# Editing a minibinder against an HTH crp-type domain-containing protein

A tyrosine sits amid the methionines, leucines and phenylalanine of a largely helical surface on this HTH crp-type domain-containing protein, with charged residues around the edges. A 65-residue minibinder was modelled with its first and third helices against that surface. All structures and binding effects described here were computed, and none was measured.

Target sequence: MIKEKIKATYPDQFEEELLNEIDELGSLIEFKANDVMIDLNQFIKGMPILLSGAIKIMREDFDEGELLLYFLEKGDTCAMTMSCCLGDKQSKIRAVAETDGELVMIPVVKMDEWLARYASWRRFIFDSYHNRLDEMLVAIDNLAFNNMNERLKKYLLDVASINKGKVVMKTHQEIAYELNTSRVVISRLLKALEKEGFLQLNRNEITIHS

Starting binder: MDEEYKRFIEQAKKAAEKIKDYDPEVGKELEDLLKDMENAGDDYRKFGRYAMKVLEILEIIKANQ

Modelled complex:
Amino acid sequence: MIKEKIKATYPDQFEEELLNEIDELGSLIEFKANDVMIDLNQFIKGMPILLSGAIKIMREDFDEGELLLYFLEKGDTCAMTMSCCLGDKQSKIRAVAETDGELVMIPVVKMDEWLARYASWRRFIFDSYHNRLDEMLVAIDNLAFNNMNERLKKYLLDVASINKGKVVMKTHQEIAYELNTSRVVISRLLKALEKEGFLQLNRNEITIHS
Amino acid sequence: MDEEYKRFIEQAKKAAEKIKDYDPEVGKELEDLLKDMENAGDDYRKFGRYAMKVLEILEIIKANQ
Repeated sequence: MIKEKIKATYPDQFEEELLNEIDELGSLIEFKANDVMIDLNQFIKGMPILLSGAIKIMREDFDEGELLLYFLEKGDTCAMTMSCCLGDKQSKIRAVAETDGELVMIPVVKMDEWLARYASWRRFIFDSYHNRLDEMLVAIDNLAFNNMNERLKKYLLDVASINKGKVVMKTHQEIAYELNTSRVVISRLLKALEKEGFLQLNRNEITIHS
Repeated sequence: MDEEYKRFIEQAKKAAEKIKDYDPEVGKELEDLLKDMENAGDDYRKFGRYAMKVLEILEIIKANQ
């Protein structure tokens, strides 16, 4: 039952009347790693509430690339997905499952209604916004000092953390694609990090030390 | 105004000031959105929509650094 899954995942988060609406109107969706959840130029008709797993959010780059914006995890909301939903816009993002997981899809028309009706919904949405803003403030504070080496380290730690381990199952080409750079640059940086002892390169996997 | 809204505006103003140093046009766009958010008052729908636009801009800036 969707209500019980929501209560187990988000204890004491939502008022009872809202839980009943989520149970009535929500759709439970199971996903597998690499499932395309939202493709570019789709009209988005709902907003996800994650129960488990992680979804990577990619933005279309006008020069044929895609740029990884962030991973969506439990308690997060996708500002770009919400912007498209509320504005009746086609998606400017592609959302792809990074892991297996589950989510509850909420009809977009209820998003606006629930912001007006339910304090617990407003709290959920804005707590999600605050968490994301805090992460962005850290990144913005480092604008002058960020480089591809630090972006690669952060990417590797984020992916390993999402998989609840120390192993990253990504090829050098996949990493390069997601960081909008060349495979040669990524291969060089990974070897440098291995020499530093930050990671160990194995066939088809990367193991993070520490 | 809700304390959660005030906190969001305060934090986003901090981000906008830092961004103005590196990209004045984007920094100004953020400042204009923050003024719109303040003027939205208790209109939760408007506030939410402006907040989403602020986050969208910041996410793109973060991803392109």

Each step edited the baseline, meaning the best design so far, and was compared with it.

## Step 1: E4L and E59Q

For the E4L and E59Q variant, predicted binding strength held steady. In helix 1, Leu4 removed a negative charge near target Asp127 and packed against Phe126 and His130. In helix 3, Gln59 gave up the glutamate's salt bridge to target Arg132 but hydrogen-bonded to the Leu69 backbone. Gains and losses may have cancelled, and neither edit was kept.

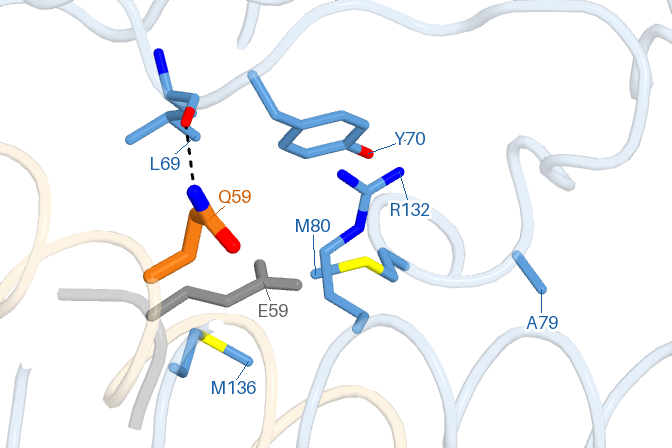
E59Q near target Leu69, Tyr70, Arg132 and Met136, with the old side chain gray, the new one orange and target residues blue. Each close-up shows one of several predicted models, with close polar atoms joined by dashes; some don't hold up in repeat predictions, and the text doesn't count them.

## Step 2: M52L and Q65I

M52L with Q65I probably made no difference to binding, by the prediction. The shorter Leu52 in helix 3 still met target Met82 and Tyr129, but exchanged Ser83 and Leu86 for Ala79. At the binder's C-terminus, Ile65 added target Ala139 to the glutamine's contact with Leu143. The baseline stayed as it was.

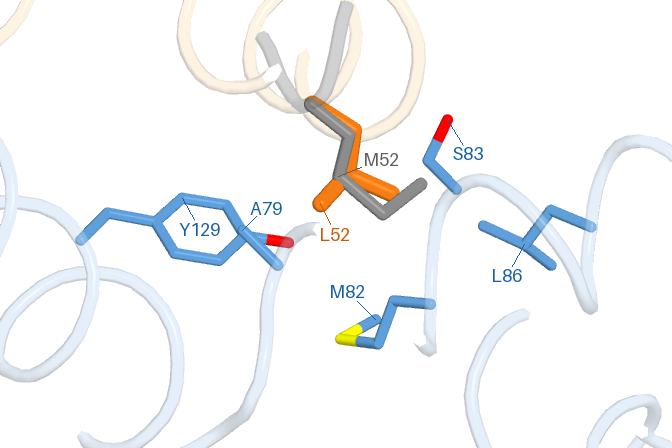
M52L among target Ala79, Met82, Ser83, Leu86 and Tyr129.

## Step 3: G48N

With G48N made, the binder was expected to bind far better. Gly48, in helix 3, had only grazed target Phe126 and Tyr129. The asparagine reached Leu115 and hydrogen-bonded to Tyr129. It probably filled space that glycine left empty while giving the tyrosine hydroxyl a polar partner, and replacing a flexible glycine may also have steadied the helix. G48N entered the baseline.

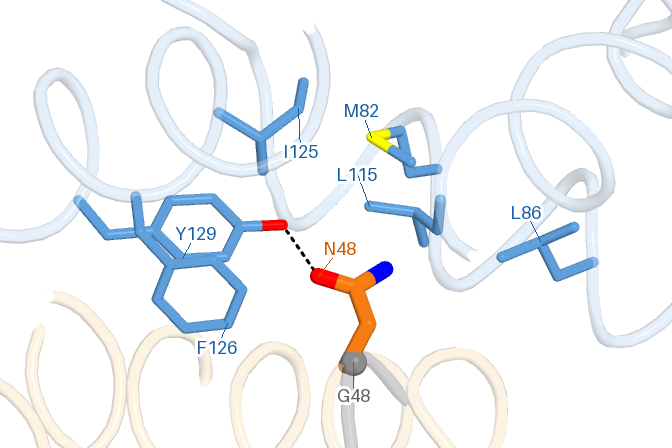
G48N with target Leu115, Phe126, Tyr129 and their neighbours.

## Step 4: A15M and R45E

Evaluated together, A15M and R45E gave predicted binding about as strong as the baseline's. Ala15 in helix 1 had scarcely reached the target, whereas methionine lay against Leu133, Met136, Leu137 and Ile140. In helix 3, Glu45 replaced a positive charge with a negative one beside target Asp112. Repulsion could have offset the packing, though the pair did not separate these effects. Both were dropped.

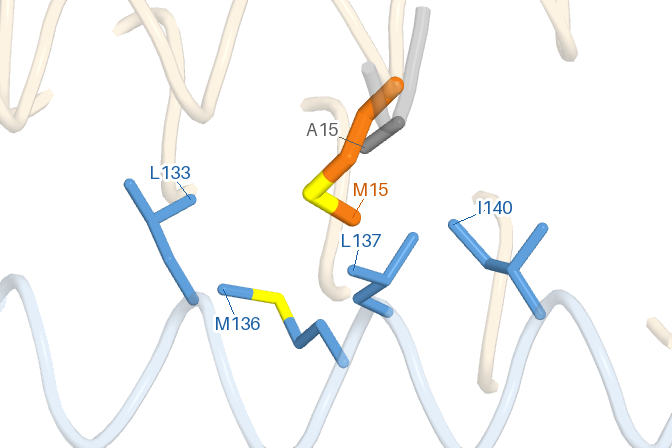
A15M beside target Leu133, Met136, Leu137 and Ile140.

## Step 5: K14E

For the K14E variant, computed binding strength grew. Lys14 in helix 1 had hardly met target Leu137, while the glutamate packed against it, and binder Gln11 regained its own contact with that leucine. Yet Glu14 also sat near the like-charged target Asp141, so the contacts did not fully explain the gain. K14E was carried forward.

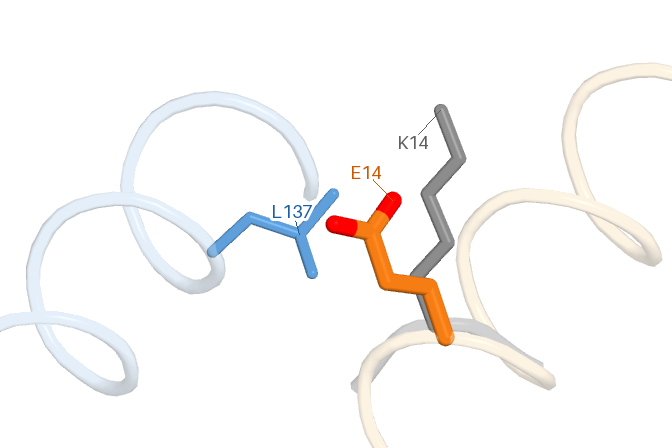
K14E next to target Leu137.

## Step 6: Y5Q and K62V

Y5Q with K62V probably improved binding, according to the model. Tyr5 in helix 1 had rested on target Arg122 and Phe126, while the glutamine found no stable partner. Near the end of helix 3, Val62 kept the lysine's contacts with target Met136 and Ala139 and added Ile140. A nonpolar side chain plausibly suited that patch better than a charged one, but neither edit was tested alone. Both joined the baseline.

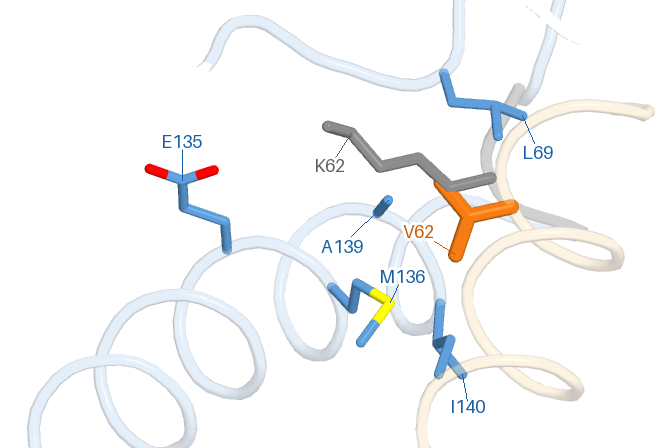
K62V facing target Met136, Ala139 and Ile140.

## Step 7: E14F and I19F

Once E14F and I19F were made, the binder was predicted to bind worse. Both rings lay in helix 1. Phe14 touched target Leu137, as the glutamate had, and Phe19 extended the isoleucine's contact with Ile140 to Leu143. The contacts did not account for the decline, which could not be assigned to either edit. The pair was discarded.

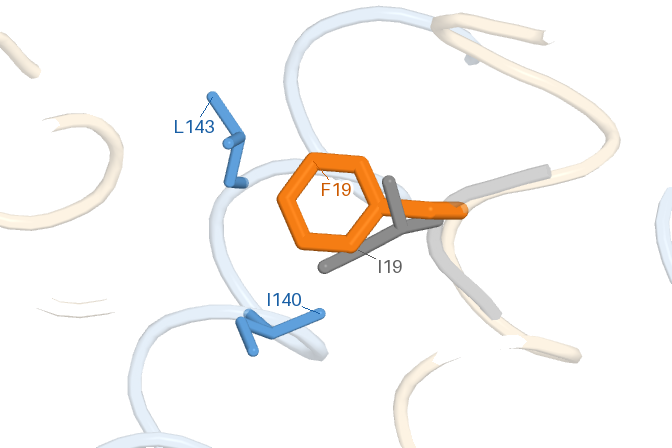
I19F near target Ile140 and Leu143, with the old binder laid onto the new pose.

## Step 8: N48Q

On evaluation, the N48Q binder matched the baseline in predicted strength. Glutamine preserved the hydrogen bond to target Tyr129 and the packing on Leu115, and it also touched Phe126. Since both amides fared alike, the shared hydrogen bond and filled space probably mattered more than exact length. Asn48 remained.

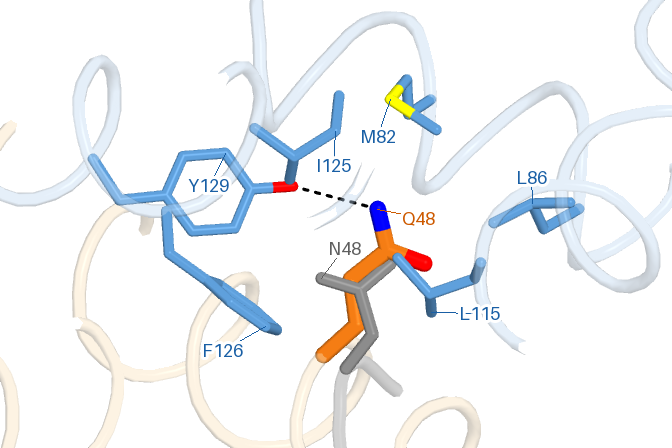
N48Q with target Leu115, Phe126, Tyr129 and nearby residues.

## Step 9: Q11A and N64K

For the Q11A and N64K variant, modelled binding strength increased. Ala11 in helix 1 lost the glutamine's hydrogen bonds to target His130 and Asp134 but still touched Leu133. At the end of helix 3, Asn64 had only brushed target Leu67, while lysine packed along it and formed a salt bridge with Asp61. That charge pair may have helped, as may alanine's preference for helices, but the credit could not be divided. Both edits were adopted.

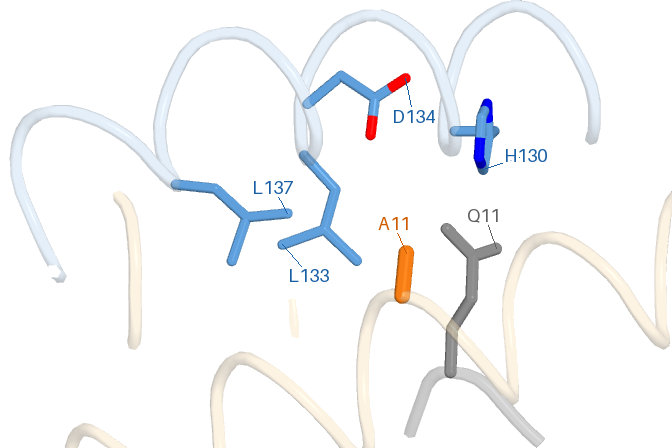
Q11A opposite target His130, Leu133, Asp134 and Leu137.

## Step 10: R45Y and M52A

R45Y with M52A probably left binding unchanged, going by the computation. Tyr45 stayed against target Asp112 without the arginine's salt bridge. Ala52 withdrew from the methionine's close packing on target Ala79, Met82, Ser83 and Tyr129. Elsewhere, binder Leu55 recovered target Leu133, and binder Glu59 paired again with target Arg132, perhaps compensating. Neither edit was retained.

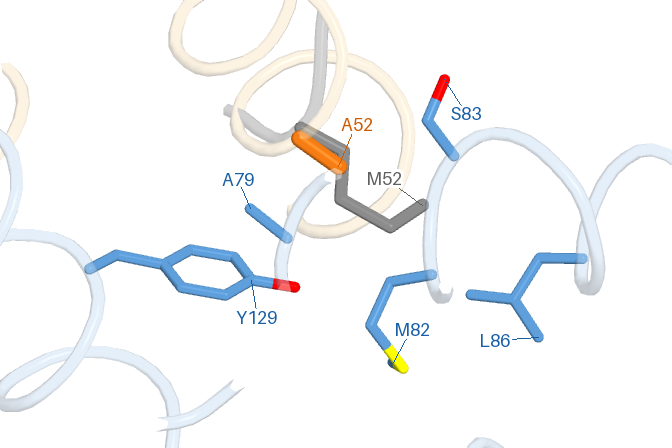
M52A amid target Ala79, Met82, Ser83, Leu86 and Tyr129.

## Step 11: L58A

With L58A in place, the binder was expected to bind equally well. Shortening this helix 3 side chain kept the contact with target Met136 and lost Ile140. Meanwhile, binder Met52 gained target Leu86 and binder Leu55 gained Leu133, suggesting that neighbours could absorb the loss. The baseline kept its leucine.

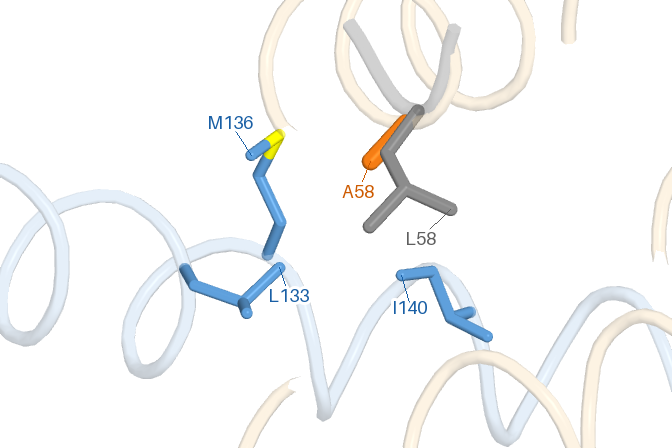
L58A beside target Leu133, Met136 and Ile140.

## Step 12: D2T and E4D

Evaluation of D2T with E4D predicted binding as strong as the baseline's. In the N-terminal loop, Thr2 lost the aspartate's salt bridge to target Arg122 and made no lasting contact. Asp4 touched target Arg123, as glutamate had, but brought its charge close to Asp127. Charge pairing at this edge seemed to count for little. The edits were set aside.

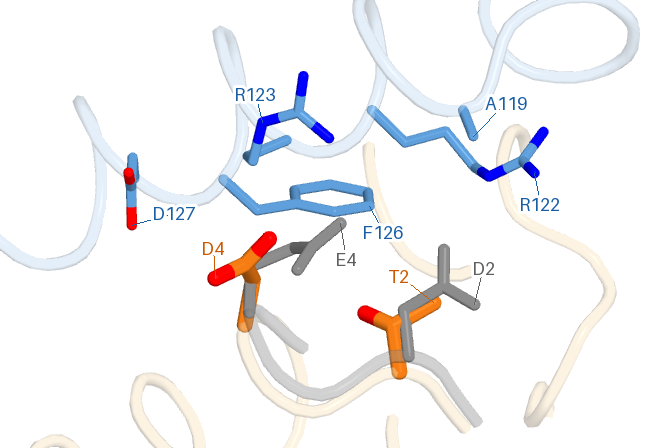
E4D and D2T near target Arg122, Arg123 and Asp127.

## Step 13: E4H

For the E4H variant, predicted binding strength persisted. Histidine kept the contact with target Arg123 and hydrogen-bonded to Asp127, while binder Asp2 lost its salt bridge to target Arg122. No design with leucine, aspartate or histidine at position 4 had outperformed its baseline, suggesting a tolerant position. Glu4 stayed.

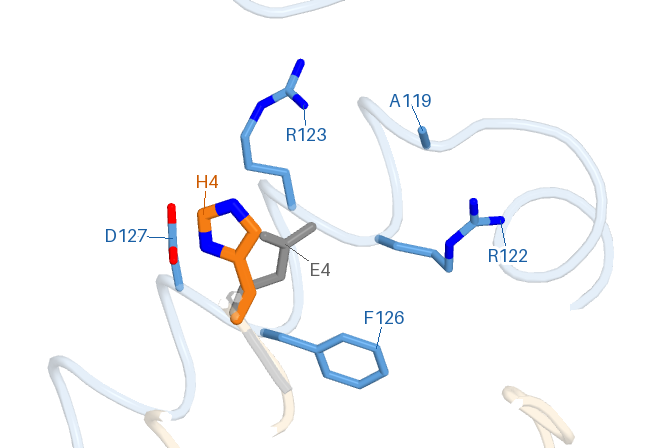
E4H near target Arg123, Phe126 and Asp127.

## Step 14: A15M and D21Y

A15M with D21Y probably had no effect on binding, as modelled. Met15 again covered target Leu133, Met136, Leu137 and Ile140. Late in helix 1, Asp21 had been at the fringe of the interface, whereas tyrosine reached target Met148, Asn180 and Thr181, with a backbone hydrogen bond to Arg151. However, binder Arg7, Ala11 and Glu14 lost packing, so contact may simply have shifted along the helix. Neither edit was carried forward.

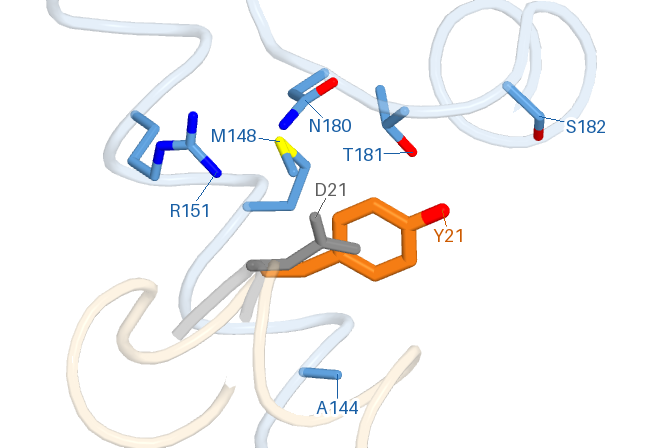
D21Y near target Met148, Arg151, Asn180 and Thr181.

## Step 15: R7K

After R7K, the binder was predicted to bind just as well. Lysine in helix 1 still lay against target His130 but lacked the arginine's salt bridge to Asp127, which therefore appeared dispensable. The baseline was unchanged.

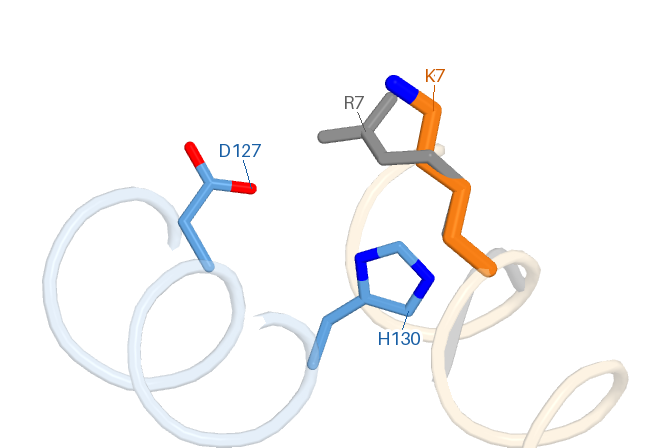
R7K beside target Asp127 and His130.

## The overall best design

The best design came from step 9 and carried Y5Q, Q11A, K14E, G48N, K62V and N64K. It was predicted to bind far better than the starting binder, with a confidently modelled interface.

Final binder: MDEEQKRFIEAAKEAAEKIKDYDPEVGKELEDLLKDMENAGDDYRKFNRYAMKVLEILEIIVAKQ

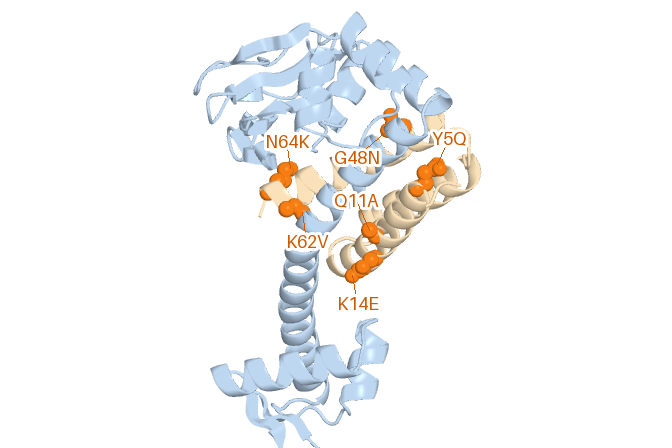
The final complex, with the target pale blue, the binder pale orange and side chains that differ from the start as orange spheres.

## What this target wants from a binder

Above all, the predictions favored an amide at binder position 48, asparagine or glutamine, that packed against target Leu115 and hydrogen-bonded to Tyr129. Around it, binder Phe8, Phe47, Ala51, Met52 and Leu55 covered the largely nonpolar surface at target Met82, Phe126, Tyr129 and Leu133. These mostly went untested, although designs with smaller side chains at 52, or at nearby 58, held level.

Toward the end of helix 3, the predictions favored designs with a compact hydrophobic residue at 62, against target Met136, Ala139 and Ile140, and a lysine at 64 near target Asp61. These arrived alongside Gln5 and Ala11 respectively, so their individual worth remained uncertain. Glutamate was preferred to lysine at binder position 14, for reasons that stayed unclear.

The features to avoid were glycine at 48 and the combination of phenylalanines at 14 and 19. Extra bulk at binder positions 15 and 21 brought no predicted gain in the pairs tried, and neither did changing the charged residues at 2, 4, 7 and 45.